# Reading a nanobody interface on PatD

The nanobody covers a helical surface of the heterocyst frequency control protein PatD, from Nostocaceae. This surface mixes aromatic and other nonpolar side chains with glutamines, arginines and a glutamate.

Target sequence: MQNNDELINKSQTLLTQLKNIPNNQIKIEQLHQIQAELASLLPQIQFELTSARMDSRWDEASEYRQVYQECENALDSVRTAIFKSTIIGINQDNLTELQKILDEVKTASKTQQRIKLVMSSLRLVQKLLK

Starting nanobody: QVQLQESGGGLVQPGGSLRLSCAASGFLTKRDMLSWVRQAPEKGLEWVSTINYDGGAKYYKDSVKGRFTVSRDNAKNTLYLQMNSLKPEDAAQYYCARFDVYDVLKSDEGGMLRGQGTQVTVSS

Folding the sequences together gives this model.
């Protein structure tokens, strides 16, 4: 399966972009970048869910379904932020959480760990945009 | 209300080619993934390829990469699988399947809808 690393790699890319935002301020151009990255995750999550169902990996299927829902929720959050033309500061607690997730991605080798880290990444994006 | 009908199967020699079609009727959403799945005798259902609703993302089982191409024609609401360099291990009943993200399933029931299938036979 070519499914093992693609979701986690996209999540890592998204969080790395957020960590490197100048002045820790999410502006309209970063919001569009976040939106594009999140939208690119949807088909990959759908593929992972389909693969899990076909292999009778039901616990993973349930988790991927939740990941899809969190990705849709994050997309709703970013669309709302774009509509409001919001500039969003990233506070220190969220930067610490972001760095913790990035550190854990480097050592996550098991599929269940990677799914949980993708979920945590999507939930952090939602938190940042509220 | 979505119905799927596969066609284009047949008998080919190893190395040959076939093009499968799947006519979809009814309304599909962005949450619907269209897939090709197959079942060989005495084997379970095996995923082959998936395409998202707008055709922007395509996925393949490793054993068919480079030989099979999935595509869709949104105007005709039709899914295609071009199969080249066919091998005896590709012989199977091929199904076009729809999976809804939010349907929960523990079997083939629920979120997977498929047609009757089309037989692909590969023999020398």
């Amino acid at each position: 399966m070519q499914n093992n690393d693609e979701l986690i790699n996209k999540s890592q890319t998204l969080l790395t972009q957020l960590k490197n935002i100048p002045n820790n301020q999410i502006k309209i151009e970063q919001l569009h970048q976040i939106q594009a990255e999140l939208a690119s995750l949807l088909p990959q999550i759908q593929f992972e869910l389909t693969s899990a169902r076909m292999d009778s990996r039901w616990d993973e299927a349930s988790e991927y379904r939740q990941v899809y829902q969190e990705c849709e929720n994050a997309l709703d959050s970013v669309r709302t932020a774009i509509f409001k033309s919001t500039i969003i500061g990233i506070n220190q607690d969220n930067l610490t959480e972001l760095q913790k997730i990035l550190d854990e991605v480097k050592t996550a080798s098991k599929t269940q760990q990677r799914i949980k880290l993708v979920m945590s990444s999507l939930r952090l994006v939602q938190k940042l945009l509220k | 209300q979505v119905q799927l009908q596969e066609s284009g199967g047949g008998l080919v020699q190893p190395g040959g080619s076939l093009r499968l079609s799947c006519a979809a009727s009814g309304f599909l959403t962005k949450r619907d993934m269209l897939s090709w799945v197959r079942q060989a005798p005495e084997k379970g259902l095996e995923w082959v390829s998936t395409i998202n609703y707008d055709g922007g993302a395509k996925y393949y089982k490793d054993s068919v990469k480079g030989r099979f191409t999935v595509s869709r024609d949104n105007a005709k609401n039709t899914l295609y699988l071009q199969m080249n360099s066919l091998k005896p291990e590709d012989a199977a009943q091929y199904y076009c399947a729809r999976f809804d993200v939010y349907d929960v399933l523990k079997s083939d029931e629920g979120g997977m809808l498929r047609g009757q299938g089309t037989q692909v036979t590969v023999s020398s």

Numbering runs sequentially along each chain and follows no antibody scheme. Target residues are always marked as PatD's or the target's; all others belong to the nanobody.

At the start, the nanobody's CDR1 loop meets target Q46, Y68 and E72, while CDR2 covers target P43, Q44 and F47. Framework residues V37 and W47 rest against target M54, and CDR3 runs past target R53 toward R65 and Y68.

All structures here are predictions, and every shift in binding is computed from them rather than measured. Each mutant is built on, and compared with, the reference: the best design up to that point.

## CDR2 and the early part of CDR3

Problem 1. What does V104D, in CDR3, do to the starting design?

Solution. Predicted binding is stronger, and the mutant becomes the reference. Valine and aspartate both only graze target R65, so the contacts do not explain the gain. A negative charge may simply suit the neighbourhood of this arginine better than a nonpolar group.

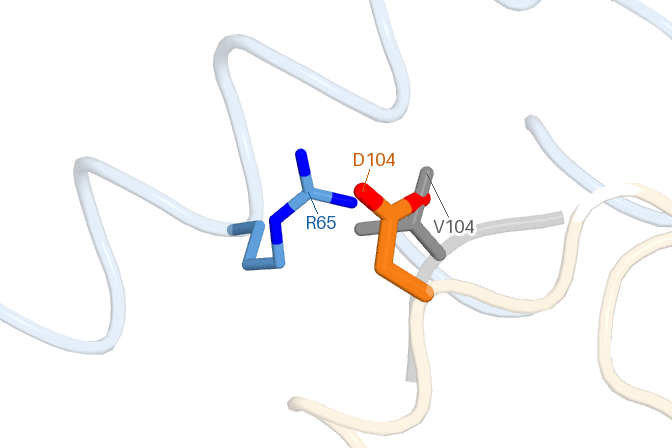
V104D beside target R65, with the old side chain in gray, the new one in orange and the target in blue. In every panel, a dashed line is a polar contact in that particular model; the text counts only contacts that most of the models share.

Problem 2. How do A57S and Y59R in CDR2 fare together with F99R in CDR3?

Solution. The mutant comes out behind in the prediction and is set aside. S57 trades contact with target P43 for contact with target F47 and a hydrogen bond to target Q44. R59 loses tyrosine's hydrogen bonds to target P43 and Q44, forming a salt bridge with target E48 but approaching target R57. R99 leaves target T50 and sits near target R53. The nanobody also shifts. Repulsion between arginines is a plausible cost, though no single change can be blamed.

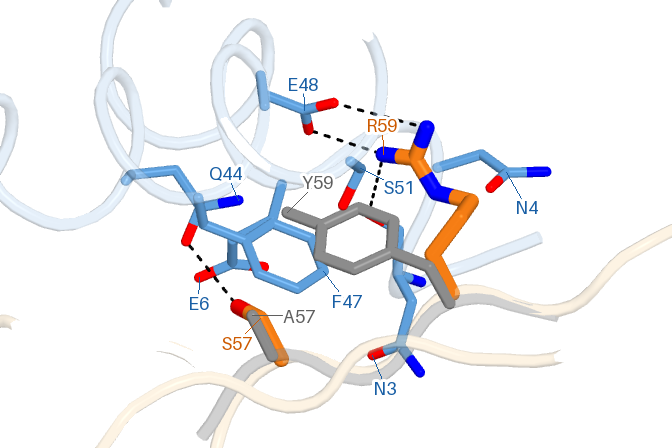
Y59R and A57S near target Q44, F47 and E48, with the old nanobody laid onto the new pose.

Problem 3. What follows from pairing N52L in CDR2 with G110A in CDR3?

Solution. Predicted binding is reduced, so the reference stands. L52 keeps contact with target P43 and adds target Q46, while A110 loses glycine's faint touch on target R53 and W58. In CDR1, K30 and R31 lose their backbone hydrogen bonds to target Q46. These losses may outweigh the added packing, but either change could be responsible.

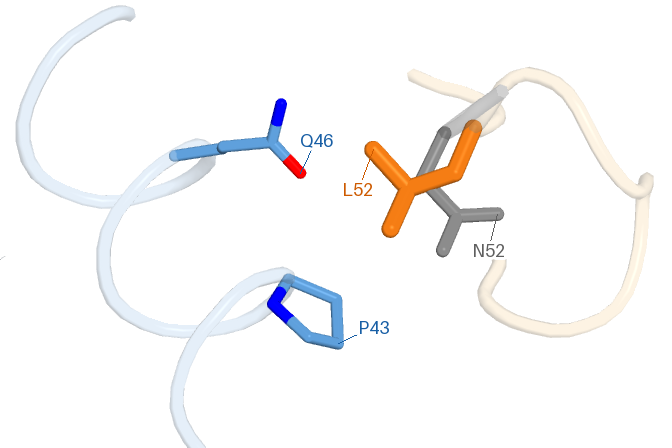
N52L beside target P43 and Q46.

Problem 4. What happens when A57K lengthens a small CDR2 side chain?

Solution. The change is predicted to be harmful, and alanine stays. A57 sits against target P43, whereas lysine only brushes target P43 and Q44. M33 also loses contact with target P43 and F47. A long, charged chain probably fits beside the proline ring less well than a methyl group.

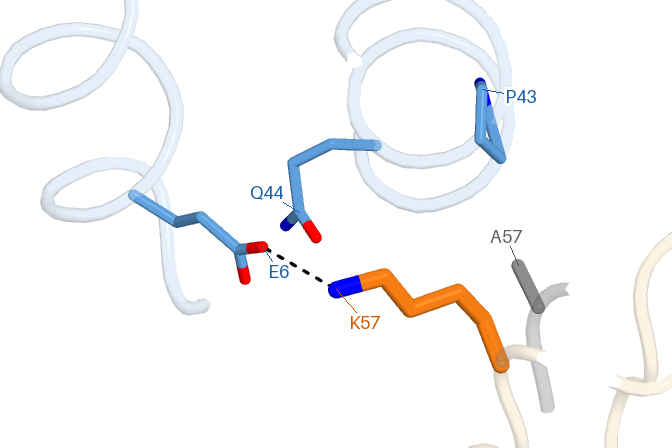
A57K with target E6, P43 and Q44.

Problem 5. How does F99I, at the base of CDR3, compare with the reference?

Solution. Predicted binding is weaker, so F99 is retained. Phenylalanine lies across target T50 and M54. Isoleucine keeps the former but leaves the latter, instead touching target Q46 and forming a backbone hydrogen bond with it. The nanobody shifts, and K30 and R31 lose their backbone bonds to that glutamine. The broad ring may set the docking position in a way a smaller, branched chain cannot.

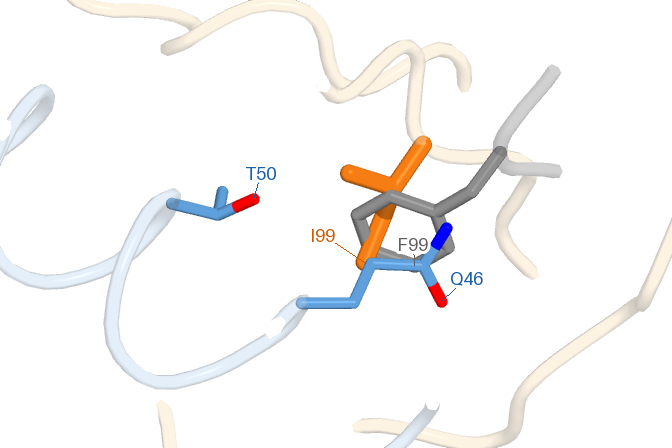
F99I near target Q46 and T50, with the old nanobody laid onto the new pose.

## The loops facing PatD's R53, R65 and Y68

Problem 6. What is the effect of D100H, one step further along CDR3?

Solution. This mutant is more likely to bind, by the model, and becomes the reference. Both residues make a backbone hydrogen bond to target R53, so the contacts leave the gain unexplained. An acid next to an arginine is not automatically the best choice, and this aspartate forms no salt bridge with it.

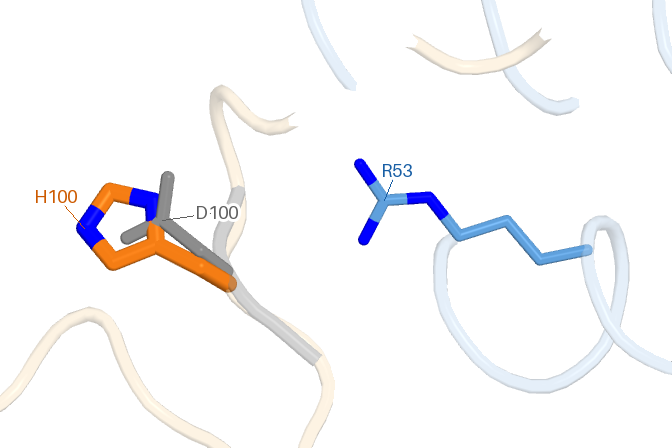
D100H beside target R53.

Problem 7. How does a mutant combining R31H in CDR1, G56S in CDR2 and L105S in CDR3 fare?

Solution. It comes out ahead in the prediction, and all three changes carry forward. H31 preserves arginine's contacts with target Q46 and Y68 but replaces the salt bridge to target E72 with a hydrogen bond. K30 now forms a salt bridge to that glutamate. Position 56 has no lasting target contact either way, and S105 gives up leucine's packing against target R53, A61, S62 and R65. The rearrangement around the glutamate may help, but the credit cannot be divided.

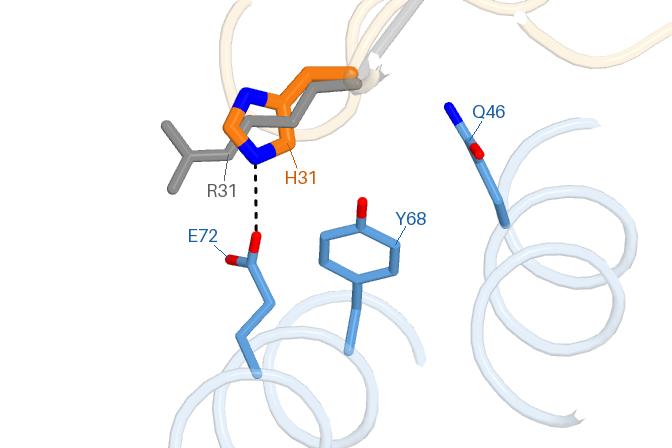
R31H with target Q46, Y68 and E72.

Problem 8. What do H100D and D104E do together in CDR3?

Solution. Predicted binding is reduced, and the pair is dropped. D100 keeps the backbone hydrogen bond to target R53. E104 touches target R65 without the salt bridge that D104 makes in the current reference. H31 loses its hydrogen bonds to target Q46 and E72 and gains one to target Y68. This mutant alone cannot separate the two changes.

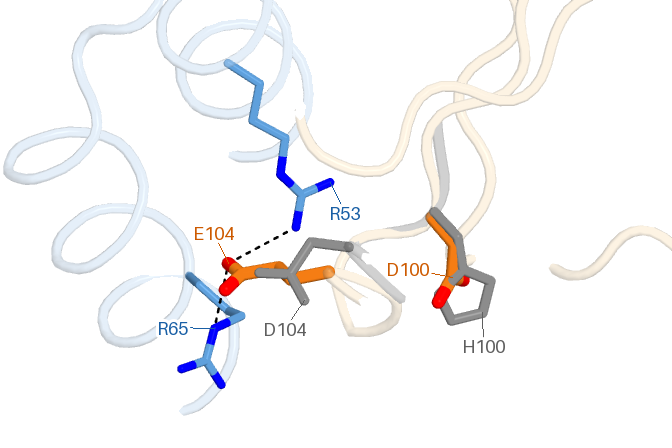
D104E and H100D with target R53 and R65.

Problem 9. What does D104E do on its own?

Solution. Predicted binding is essentially unchanged, and the reference keeps D104. Either acid forms a salt bridge with target R65, so the extra length seems tolerable. This points to H100D, alone or in combination, as the source of the previous loss, in agreement with the earlier gain from D100H.

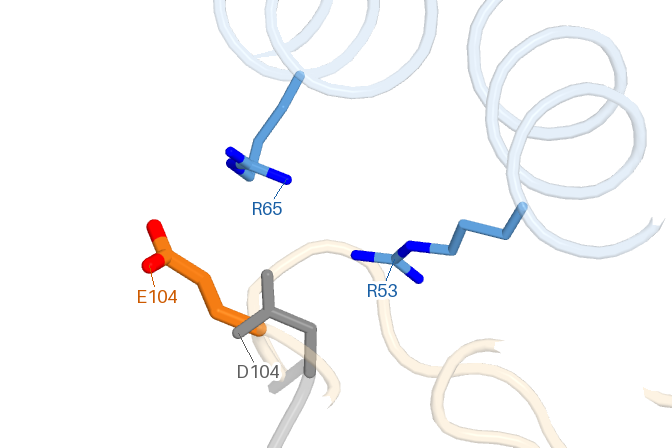
D104E with target R53 and R65.

Problem 10. How does the interface respond to Y102L in CDR3?

Solution. By the model, the mutant is less likely to bind, so tyrosine stays. Y102 lies against target R65 and Y68 and hydrogen-bonds to target Q69 and E72. Leucine makes only a backbone hydrogen bond to target R65, and H31 also loses its bond to target E72. The site appears to suit a ring for packing combined with a hydroxyl for polar partners.

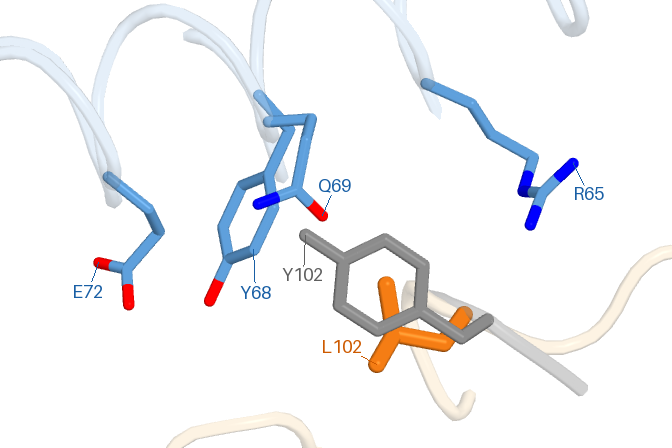
Y102L among target R65, Y68, Q69 and E72.

## Around the later part of CDR3

Problem 11. What results from D108L and G111A, both in CDR3?

Solution. Predicted binding is improved, and both changes join the reference. Neither old residue holds a steady contact with PatD. Now L108 rests against target M54 and A111 against target W58, while framework V37 also gains contact with that methionine. Covering this nonpolar patch probably outweighs the loss of H31's backbone bond to target Q46, although neither change is tested alone.

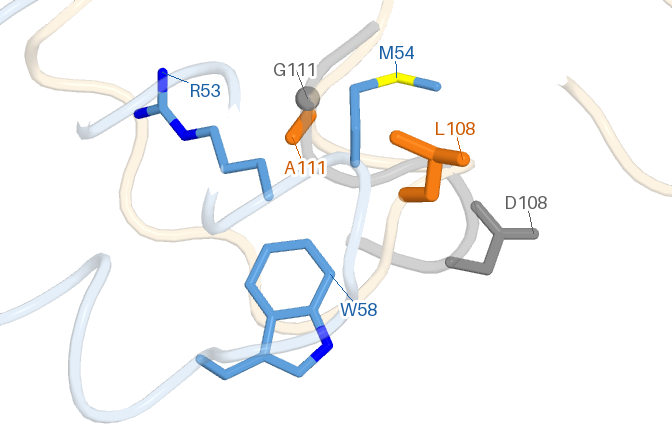
D108L and G111A with target R53, M54 and W58.

Problem 12. What happens with Y59R in CDR2 plus V101D and A111R in CDR3?

Solution. Predicted binding is far weaker, and the reference stands. The model cannot place this mutant reliably, so only the old contacts can be read. Y59 meets target F47 and the backbone of target P43, V101 nestles among target Q46, L49 and Y68, and A111 touches target W58. Putting charges into these packed sites is probably costly, but each change's share is unknown.

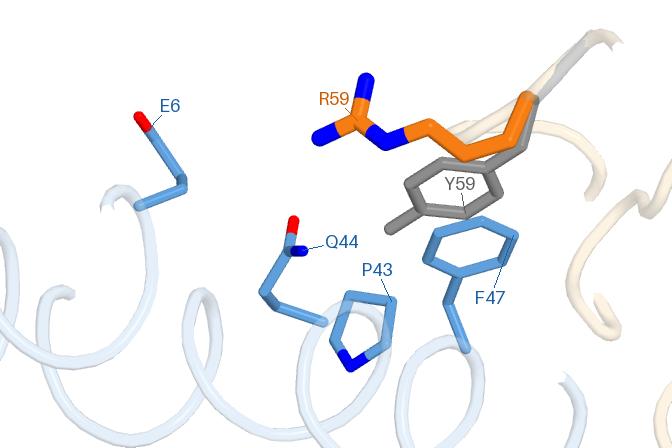
Y59R near target E6, P43, Q44 and F47, with the mutant laid onto the reference's pose.

Problem 13. With L108 and A111 in place, what does D104E do?

Solution. The mutant comes out about level in the prediction, and D104 remains. Here aspartate only skims target R65, while glutamate lies more fully against it. The closer contact brings no clear benefit, suggesting that charge matters more than reach.

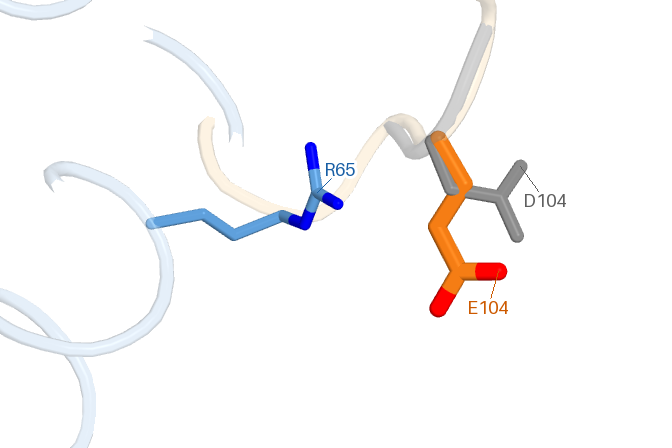
D104E beside target R65.

Problem 14. What is the effect of reversing a CDR3 charge with K106D?

Solution. The change is predicted to be harmless, though it is not adopted. Lysine and aspartate each make only glancing contact with target W58. Position 106 seems peripheral enough to accept either charge.

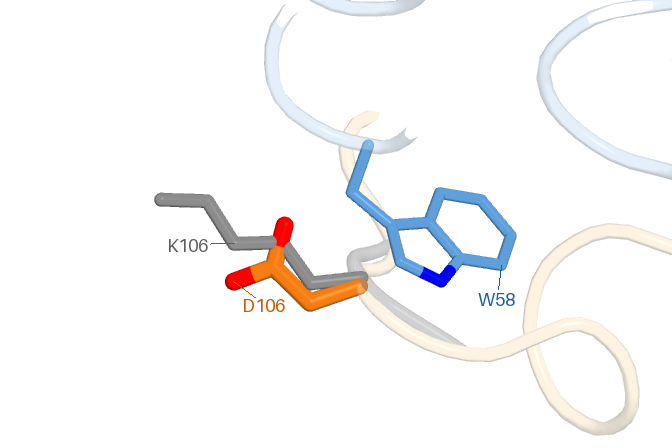
K106D beside target W58.

## CDR1 and its surroundings

Problem 15. How does H31L, in CDR1, compare with the reference?

Solution. Predicted binding is about the same, so H31 stays. Leucine keeps the contact with target Y68, loses the hydrogen bond to target E72 and gains a backbone bond to target Q46. The exchange may balance out, or histidine's bond may contribute little.

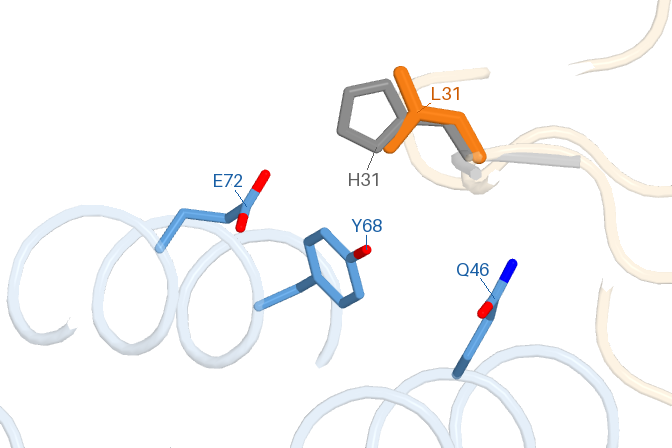
H31L with target Q46, Y68 and E72.

Problem 16. What follows when M33S shortens a CDR1 side chain?

Solution. The prediction hardly moves, and the reference keeps methionine. Serine still touches target Q46 but no longer reaches target F47. A backbone hydrogen bond to target Q46 passes from K30 to H31. Methionine's reach looks dispensable, perhaps because W47 and Y59 also cover target F47.

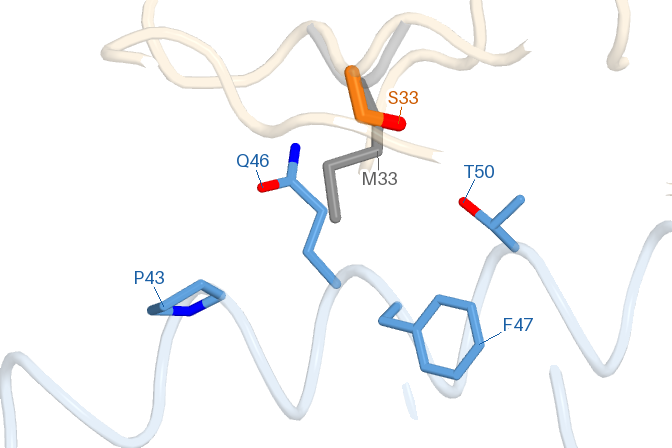
M33S with target P43, Q46, F47 and T50.

Problem 17. What does D32S do at the neighbouring CDR1 position?

Solution. The mutant falls far behind in the prediction, and D32 stays. Aspartate scarcely reaches target Q46 and serine has no stable contact, so direct interactions explain little. Nearby, however, K30 loses its backbone bond to target Q46 and its salt bridge with target E72, and H31 leaves target Y68. D32 may hold the loop in a shape that presents its neighbours to PatD.

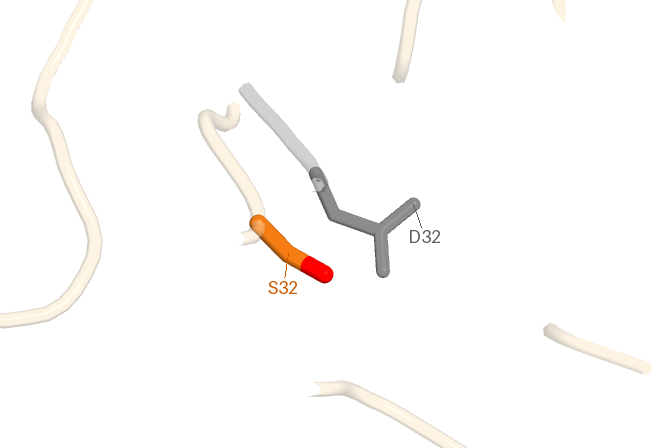
D32S, with the old nanobody laid onto the new pose and no target residue near enough to draw.

Problem 18. How does H31I in CDR1 fare alongside V101L and S107L in CDR3?

Solution. Predicted binding is greatly reduced, and none of the changes is kept. I31 loses target Y68 and E72 and only grazes target Q46. L101 keeps its contacts with target R53 and Y68 but leaves target Q46 and L49. Position 107 stays at the fringe of target W58. Meanwhile, Y102 loses its packing against target Y68 and Q69 and its hydrogen bond to target E72. Altered shapes at 31 or 101 may displace this tyrosine, but no change is isolated.

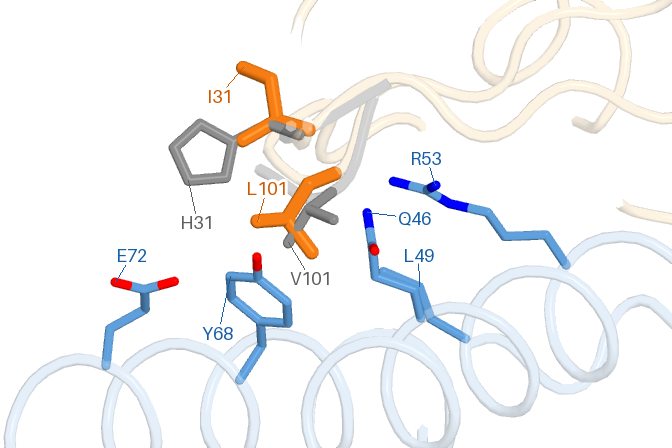
V101L and H31I with target Q46, L49, R53, Y68 and E72.

## The whole interface

The best design overall is the mutant from Problem 11, which carries R31H, G56S, D100H, V104D, L105S, D108L and G111A. Its predicted binding is far stronger than that of the start, and its interface is modelled with confidence.

Final sequence: QVQLQESGGGLVQPGGSLRLSCAASGFLTKHDMLSWVRQAPEKGLEWVSTINYDGSAKYYKDSVKGRFTVSRDNAKNTLYLQMNSLKPEDAAQYYCARFHVYDDSKSLEGAMLRGQGTQVTVSS

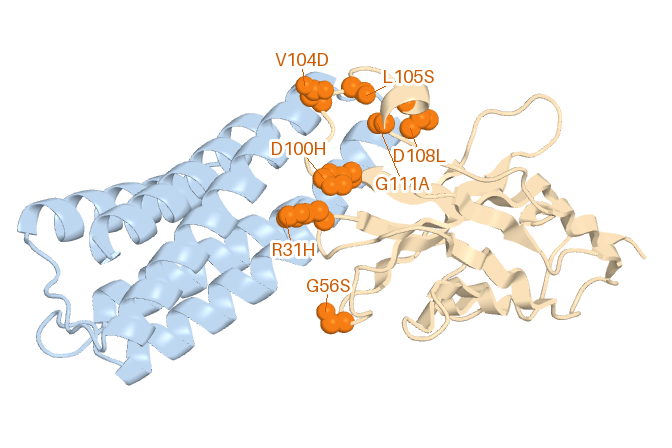
The final complex, with PatD in pale blue, the nanobody in pale orange and the side chains that differ from the start as orange spheres.

The predictions favor an interface built around CDR3: aromatic F99 over target T50 and M54, compact V101 beside target L49, and Y102 packing and hydrogen-bonding around target Y68, Q69 and E72. Backbone hydrogen bonds tie this stretch to target R53. Histidine is preferred to aspartate at 100, and either acid suits 104, near target R65. Nonpolar L108 and A111, as a pair, extend the cover over target M54 and W58.

In the other loops, the favored design has small A57 against target P43, aromatic Y59 against target F47, and positive K30 by target E72. It keeps D32, despite how little of PatD that residue touches. There is latitude for leucine at 31, serine at 33 and aspartate at 106.

The predictions argue against leucine in place of the ring at 102, isoleucine at 99, lysine at 57 and serine at 32. On the less certain evidence of combined changes, they also disfavor enlarging V101 or placing charges at the packed positions 59, 99, 101 and 111.